# Substitutions in an antibody Fv against a DUF3343 protein

The starting design is an antibody Fv that sits across helix, strand and loop residues of a bacterial DUF3343 domain-containing protein. All structures and binding effects described here are computed, and none is measured.

Target sequence: MTTHNDCVVLVESVSHALGAEKIIKDAGIGCKLIHVPRHLSSDCGICLRFRAEDRQRVETLLRGKLHFFEIKLL

Starting design: VH: QVQLQESGPGLVKPSQTLSLTCSFSGFSLSDDQVMVGWIRQPSGKGLEWLAYIQDDDSTAYNPSLKSRLTISKDTSKNQVSLKITSVTAADTAVYFCARVHRLVIDYWGQGTLVTVSS VL: DIQMTQSTSSLSASVGDRVTITCRASQRINGLLAWYQQKPGKAVKLLIYYANNLQSGVPSRFSGSGSGTDYTLTISSLQQEDFATYFCQQFNRYPVTFGQGTKLEIK

This is the structural model for those sequences.
């Protein structure tokens, strides 16, 4: 697992993960579904990994479309 | 399209090493969010996950078998292999190769029976 | 480890019946569950992924539902070709684990 310069979106459910994935990918930003890393806590066992350089864009895209999400450095 | 085919020895004696090869077509390990791995099923019993491998060589192993398992790949040949050391009769099973995409097993091979017997 | 329990090992039903197969996880798996069909001599087939998404090429009479720890596979109108064993699988955490299977016999 490559953790250098990446972030994850933590979500409450699979539905929210799939919704976030679509929003991010529709904006032309690369992301991957992964298992939540051991050093992070989440209600859902999967999250979205993306490059940290896209953090602000991802946060802006998801705000107002998902009620709850967190972005963490991987 | 997507096809996975297992090949294995059929019969292995106790204490030997079991070697399995999965040859696949219709996709590559280098494809986005793809893993390949192994699941086994003893006769009349449930399925047991063994291992996954990704193109970047990261692996996941079933911890109950981890000390005996080695999964490896040859991306250019579209092959993934599994070795199980020190086999016993408990390792008698049908062994399946499988593709995993976005964390879901979406294609399985037909399976190959391996019998461990004197 | 997360234990997956299919409390019914075998059930019989007639063509045209609505059939429900249940699967319970020992802890919450948050919809990270798949359903598989296994027939003798055939490759195992994915039916449902992420608890309720139908895999391409699978007949629409199959559906999945559930949340938390309790999940179901439903066949809305059983067909002769649906005679098979059905397994659930969680992938919320490693090791990924399977239910023991439910054999559906058409009678």
């Amino acid at each position: 697992m490559t953790t250098h310069n990446d972030c994850v979106v933590l979500v409450e459910s699979v539905s929210h993960a799939l919704g976030a994935e679509k929003i991010i990918k529709d904006a032309g930003i690369g992301c991957k579904l992964i298992h939540v890393p051991r050093h992070l806590s989440s209600d859902c066992g999967i999250c979205l990994r993306f490059r940290a350089e896209d953090r602000q864009r991802v946060e802006t895209l998801l705000r107002g479309k998902l009620h709850f999400f967190e972005i963490k450095l991987l | 399209q997507v096809q996975l085919q297992e090949s294995g020895p059929g019969l292995v004696k106790p204490s030997q090493t079991l070697s399995l090869t999965c040859s696949f077509s219709g996709f590559s390990l280098s494809d986005d969010q793809v893993m390949v791995g192994w699941i086994r099923q003893p006769s009349g019993k449930g399925l047991e996950w063994l291992a996954y491998i990704q193109d970047d060589d990261s692996t996941a192993y079933n911890p109950s078998l981890k000390s005996r398992l080695t999964i490896s790949k040859d991306t250019s040949k579209n092959q993934v292999s599994l070795k199980i050391t020190s086999v016993t009769a408990a390792d008698t099973a049908v062994y399946f190769c499988a593709r995993v995409h976005r964390l879901v097993i979406d294609y399985w091979g037909q399976g190959t029976l391996v019998t461990v017997s004197s | 480890d997360i234990q997956m329990t299919q409390s019914t090992s075998s059930l019989s039903a007639s063509v045209g019946d609505r059939v429900t197969i249940t699967c319970r996880a020992s802890q919450r798996i948050n919809g990270l569950l798949a359903w598989y069909q296994q027939k003798p001599g055939k490759a195992v087939k994915l039916l449902i992924y992420y608890a309720n998404n139908l895999q391409s090429g699978v007949p629409s009479r199959f559906s999945g539902s559930g949340s938390g720890t309790d999940y179901t596979l439903t066949i809305s109108s059983l067909q002769q070709e649906d005679f098979a064993t059905y397994f659930c699988q969680q992938f919320n955490r490693y090791p990924v684990t399977f239910g023991q299977g439910t054999k559906l016999e058409i009678k």

Binder residues are marked HC for the heavy chain or LC for the light chain, and unmarked residues belong to the target. Numbering is sequential along each chain.

In CDR-H3, HC L103 rests against L33, I34, H35 and I46, while HC R102 forms a salt bridge with E21, close to the like-charged K25. In CDR-H1, HC D32 pairs with K32, and HC Q33 hydrogen-bonds to the L33 backbone.

LC L32 covers V14, G45 and I46, LC Y50 meets V14 and L18, and LC Y94 leans on H35. LC N30 and LC N92 hydrogen-bond to the backbones of D43 and G45, respectively.

## LC L32D

Q: What happens when this CDR-L1 leucine becomes aspartate?

A: The design ranks far lower than the start, which remains the baseline. The leucine covers V14, G45 and I46, whereas the variant has no reliable placement. Burying a charge against this nonpolar patch is probably costly.

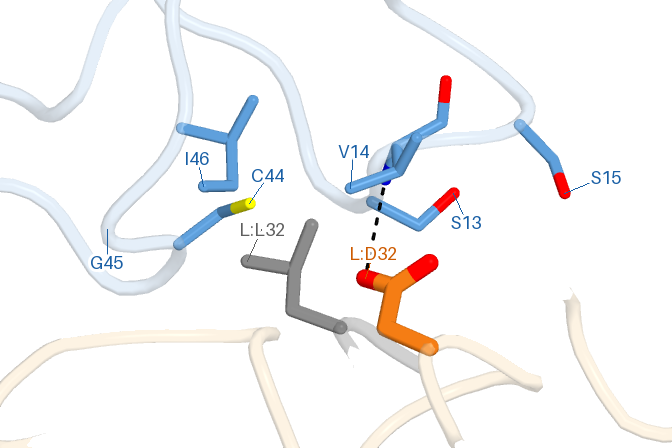
LC L32D is shown near V14, G45 and I46, with the old side chain gray, the new one orange and target residues blue. Each close-up shows one of several predicted models, with close polar atoms joined by dashes; the text follows the consensus of the predictions, so the two can differ.

## LC Y94S

Q: How does serine compare with tyrosine in CDR-L3?

A: It ranks about level, so the baseline stays. The ring lies against H35, while serine only grazes H35 and R38. HC L103 also loses H35, but a new hydrogen bond from the LC F91 backbone to that histidine may compensate.

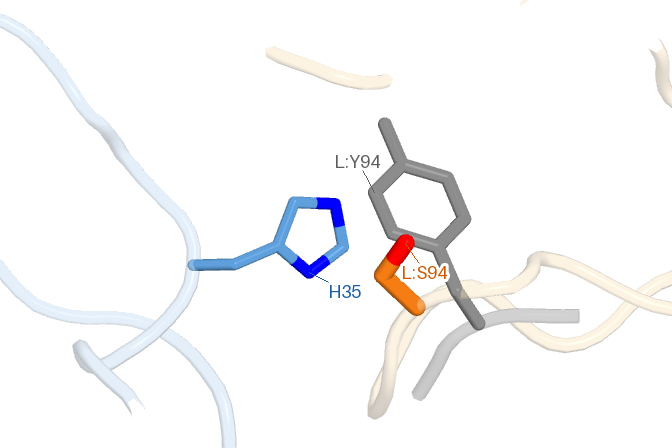
LC Y94S is shown beside H35.

## LC Y50F

Q: What does removing this CDR-L2 hydroxyl do?

A: It is predicted to improve binding, and LC F50 enters the baseline. Either ring contacts V14 and L18, nonpolar helix residues that plausibly prefer phenylalanine. Elsewhere, LC F91 takes over H35 from LC Y94, and LC N30 loses its bond to D43.

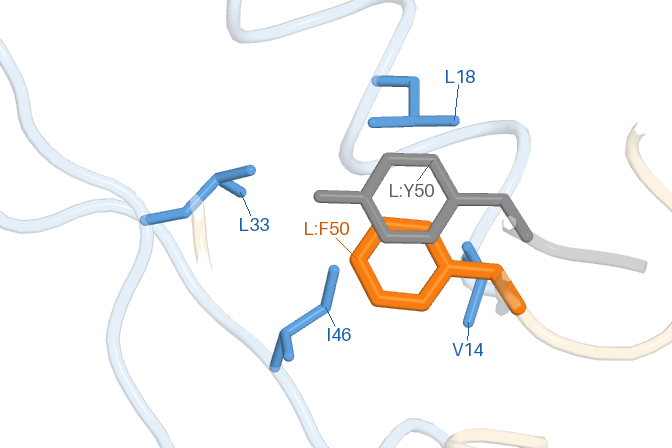
LC Y50F is shown with V14 and L18.

## HC R102K

Q: What if lysine supplies the positive charge in CDR-H3?

A: The design ranks lower, and arginine stays. Lysine keeps the E21 salt bridge and remains near K25, so charge alone seems insufficient. It also contacts L33, while HC L103 loses L33 and LC F91 no longer rests on H35.

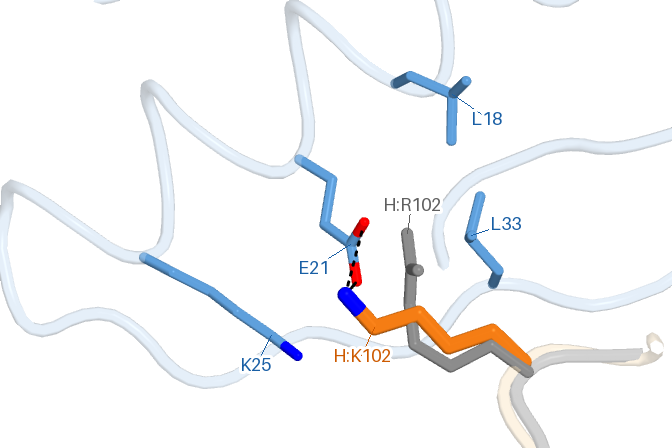
HC R102K is shown with E21, K25 and L33.

## LC R28Y

Q: How does trading this CDR-L1 arginine for tyrosine fare?

A: Predicted binding is essentially unchanged, and the baseline stands. Neither side chain holds a lasting contact with the target, which probably explains the indifference.

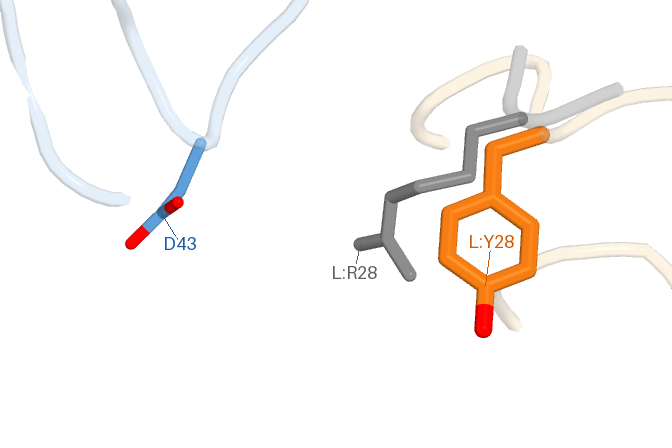
LC R28Y is shown with D43.

## HC Q33N

Q: What follows from shortening this CDR-H1 amide by one carbon?

A: The design ranks higher and becomes the baseline. Both residues lie against K32 and hydrogen-bond to the L33 backbone, so the contacts do not explain the gain.

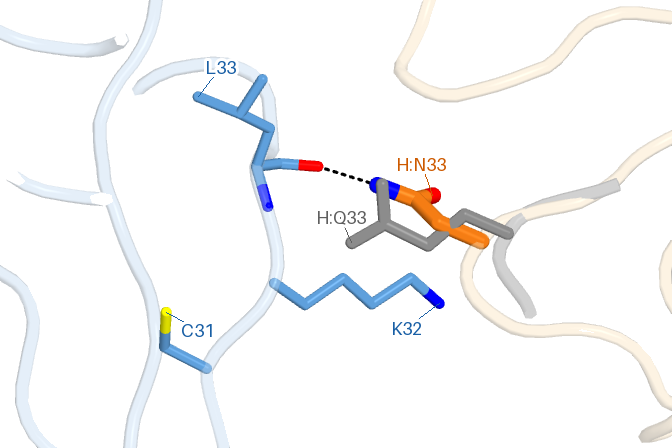
HC Q33N is shown beside C31, K32 and L33.

## HC R102H

Q: How does histidine do opposite E21?

A: It is predicted to impair binding severely, so arginine remains. Histidine touches E21 and L33, but the salt bridge gives way to a hydrogen bond. Being shorter and mostly neutral, it is probably a poorer partner for glutamate.

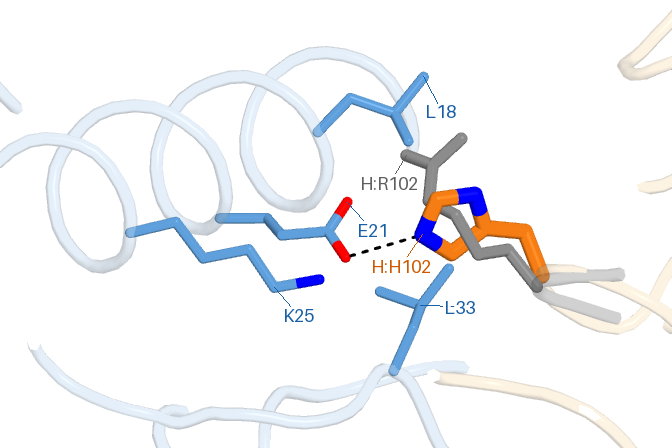
HC R102H is shown with E21, K25 and L33.

## HC L103R

Q: What happens with arginine in place of the CDR-H3 leucine?

A: This design ranks far lower and is dropped. Leucine nestles against L33, I34, H35 and I46, while arginine yields no dependable pose. This largely nonpolar strand surface likely offers little to offset a buried charge.

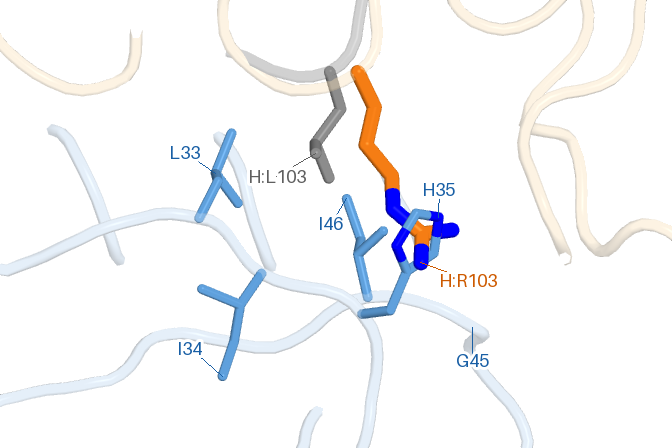
HC L103R is laid onto the earlier design's pose beside L33, I34, H35 and I46.

## LC L32A

Q: What if the CDR-L1 leucine becomes alanine?

A: The substitution is predicted to improve binding and is carried forward. Alanine only brushes V14 and I46, giving up leucine's packing. However, LC N30 gains a backbone-to-backbone hydrogen bond with V14 and contact with C44, and LC F91 reaches I46. The smaller residue may let its neighbours settle closer.

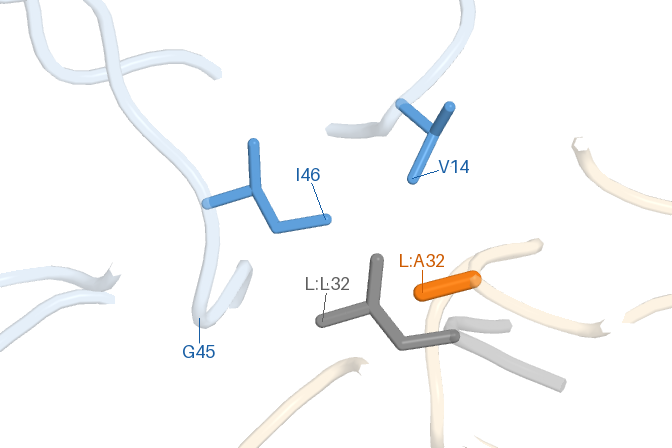
LC L32A is shown with V14, G45 and I46.

## HC L103F

Q: How does phenylalanine compare with leucine on the target's strands?

A: It ranks lower, and leucine stays. The ring meets the same L33, I34, H35 and I46, but LC R93 loses contact with G45, and HC R102 is no longer close to K25. Its extra bulk may disturb the surrounding fit.

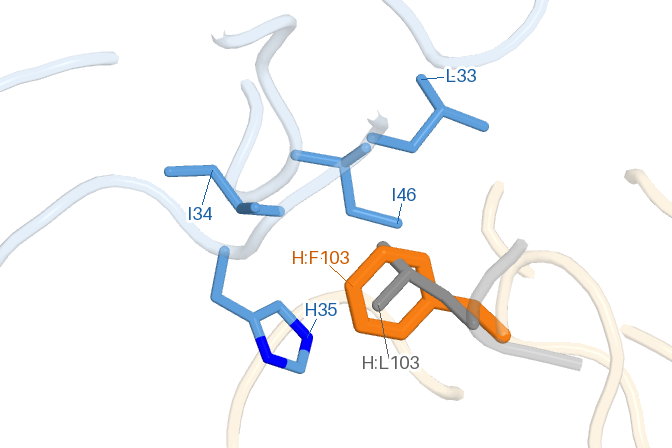
HC L103F is shown against L33, I34, H35 and I46.

## HC N33D

Q: What does turning the CDR-H1 amide into an acid do?

A: It is predicted to impair binding and is not kept. Aspartate gives up the K32 contact and the L33 backbone bond for a salt bridge with K25. HC D32, which pairs with K25 in the baseline, loses that partner, so the bridge merely changes hands.

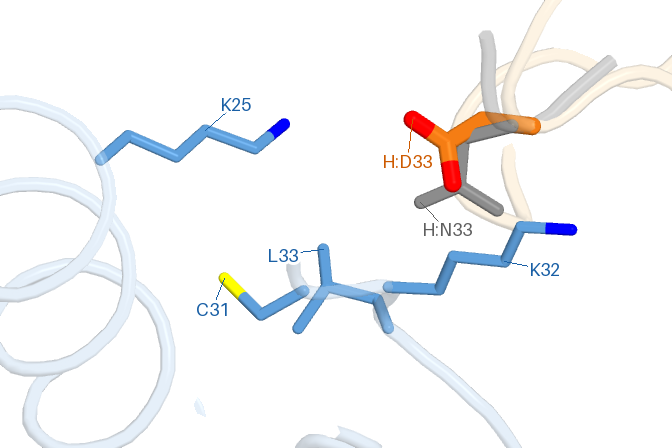
HC N33D is shown with K25, K32 and L33.

## HC R102L

Q: What happens when leucine faces E21?

A: The design ranks far below the baseline and is set aside. Arginine's salt bridge and L33 contact disappear, leaving leucine scarcely in reach of E21. The binder shifts, and despite new contacts elsewhere, HC N33 comes off K32 and HC L103 off I34. The bridge may help fix the whole pose.

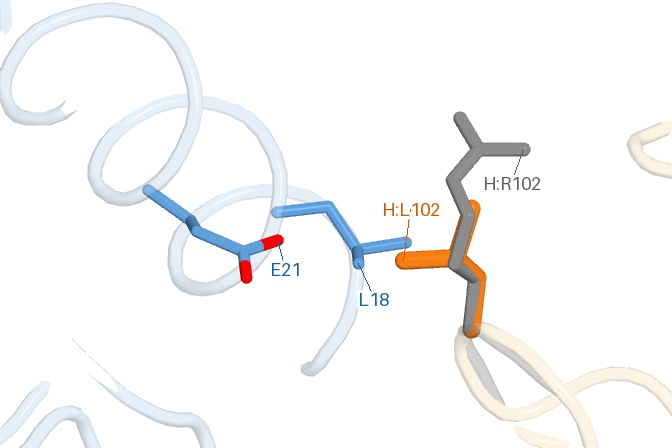
HC R102L is shown near L18 and E21, with the old binder laid onto the new pose.

## HC N33Y

Q: How does tyrosine fare beside K32?

A: It ranks lower, so asparagine stays. Tyrosine retains the K32 contact and the L33 backbone bond, and adds a hydrogen bond to E21 and packing against L33. Yet HC D32 loses K25 and HC R102 loses L33, suggesting that the ring gains at its neighbours' expense.

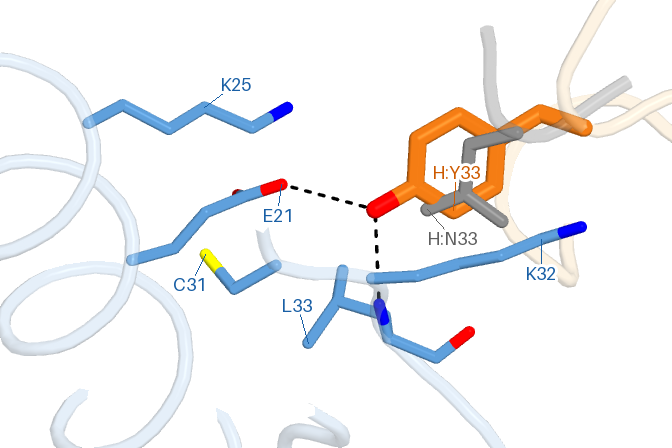
HC N33Y is shown with E21, K25, K32 and L33.

## HC N33Q

Q: What if glutamine returns to this position?

A: The ranking hardly moves, and the baseline keeps asparagine. Both amides make the same contacts, while HC D32 switches from K25 to K32. Asparagine's earlier advantage does not recur now that LC A32 is present, so it may depend on context.

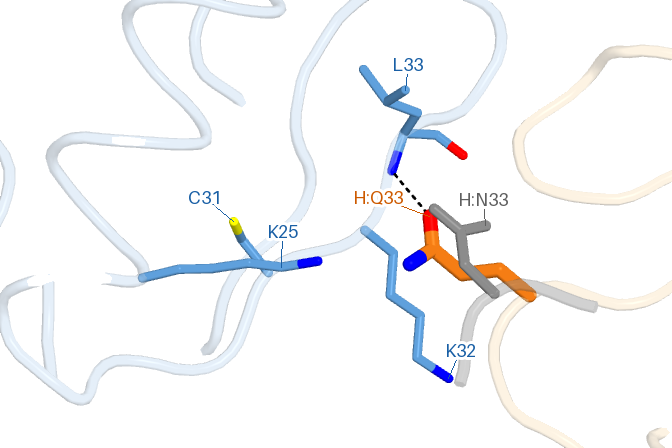
HC N33Q is shown with K25, K32 and L33.

## LC G31F

Q: What comes of replacing this CDR-L1 glycine with phenylalanine?

A: The substitution is predicted to impair binding, and glycine remains. Both residues only skim V14, so the contacts offer no explanation. The loop may rely on glycine's backbone freedom.

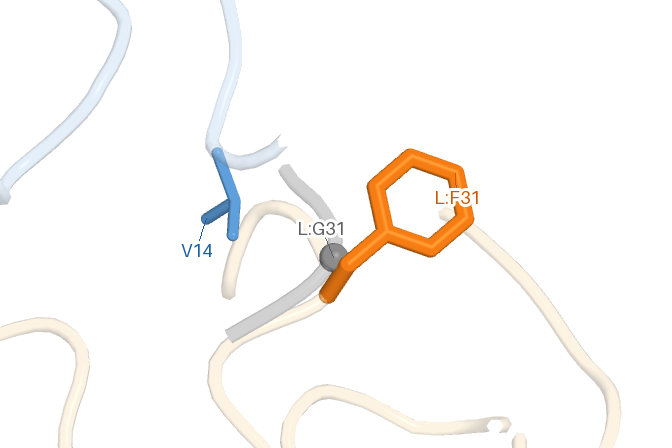
LC G31F is shown near V14.

## HC Q54W

Q: How does tryptophan do in CDR-H2?

A: It ranks far lower and is discarded. Glutamine lightly touches K32, and tryptophan finds no consistent partner on the target. So small a change in contact does not account for so large a drop.

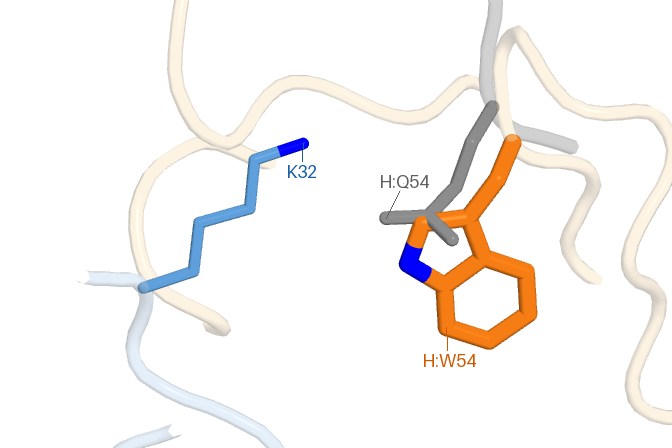
HC Q54W is shown with K32.

## LC A32R

Q: What happens when the CDR-L1 alanine becomes arginine?

A: Binding is predicted to be greatly impaired, so alanine stays. Where alanine grazes V14 and I46, arginine presses on V14 and S15 and hydrogen-bonds to S15. The binder moves, gaining heavy-chain contacts with H35 but losing the CDR-H1 hold on K25, K32 and L33. A long, charged residue apparently does not fit the baseline pose.

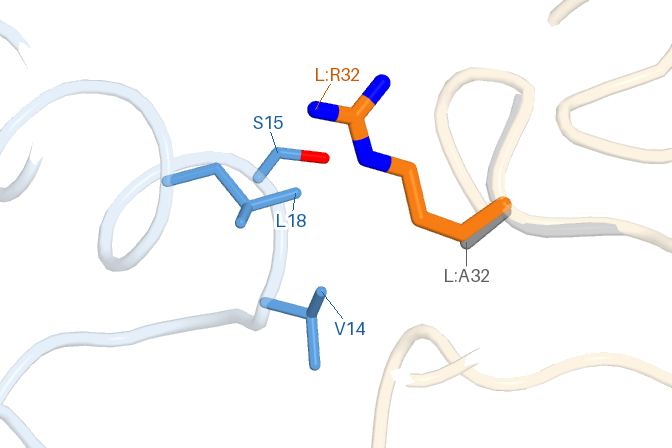
LC A32R is shown near V14, S15 and L18, with the old binder laid onto the new pose.

## HC N33W

Q: How does tryptophan compare with asparagine in CDR-H1?

A: The design ranks far lower, leaving the baseline in place. The indole lies against C31 and K32 but lacks asparagine's bond to the L33 backbone. HC D32 also loses K25 and HC L103 loses H35, plausibly through crowding.

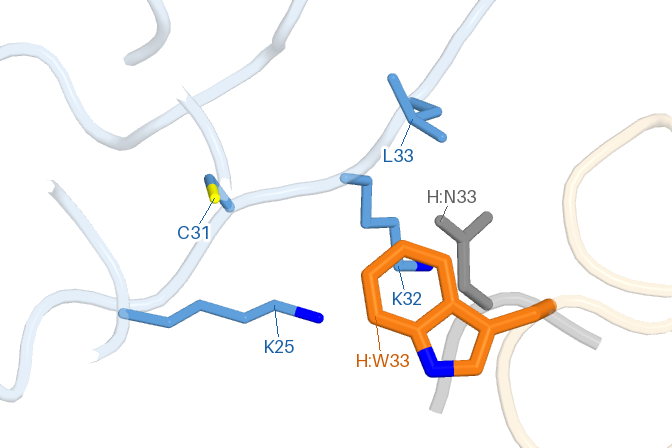
HC N33W is shown with K25, C31, K32 and L33.

## The design with HC Q33N, LC L32A and LC Y50F

The best design carries these three substitutions and ranks far higher than the start, with a confidently predicted interface.

Final design: VH: QVQLQESGPGLVKPSQTLSLTCSFSGFSLSDDNVMVGWIRQPSGKGLEWLAYIQDDDSTAYNPSLKSRLTISKDTSKNQVSLKITSVTAADTAVYFCARVHRLVIDYWGQGTLVTVSS VL: DIQMTQSTSSLSASVGDRVTITCRASQRINGALAWYQQKPGKAVKLLIYFANNLQSGVPSRFSGSGSGTDYTLTISSLQQEDFATYFCQQFNRYPVTFGQGTKLEIK

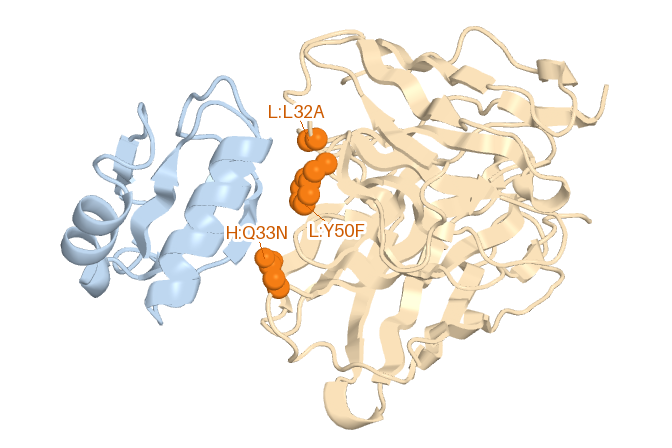
The whole final complex shows the target in pale blue, the binder in pale orange and the side chains that differ from the start as orange spheres.

## What this target wants from a binder

In the heavy chain, the predictions favor arginine at HC 102 to pair with E21, and leucine at HC 103 to cover L33, I34, H35 and I46. Even lysine and phenylalanine, respectively, rank lower. At HC 33 they favor a neutral amide that bonds to the L33 backbone while leaving HC D32 paired with a target lysine.

In the light chain, they favor phenylalanine at LC 50 against V14 and L18, and a small, uncharged residue at LC 32. Around these, LC N30, LC F91, LC N92 and LC R93 make hydrogen bonds involving backbone atoms with V14, H35 and the loop from S42 to G45. LC 28 and LC 94 each tolerate the one substitution tried.

The predictions argue against charge at LC 32 or HC 103, an acid at HC 33, and aromatic bulk at HC 33, HC 54 or LC 31. They tend to favor side chains that suit the local surface and leave room for their neighbours to reach the target.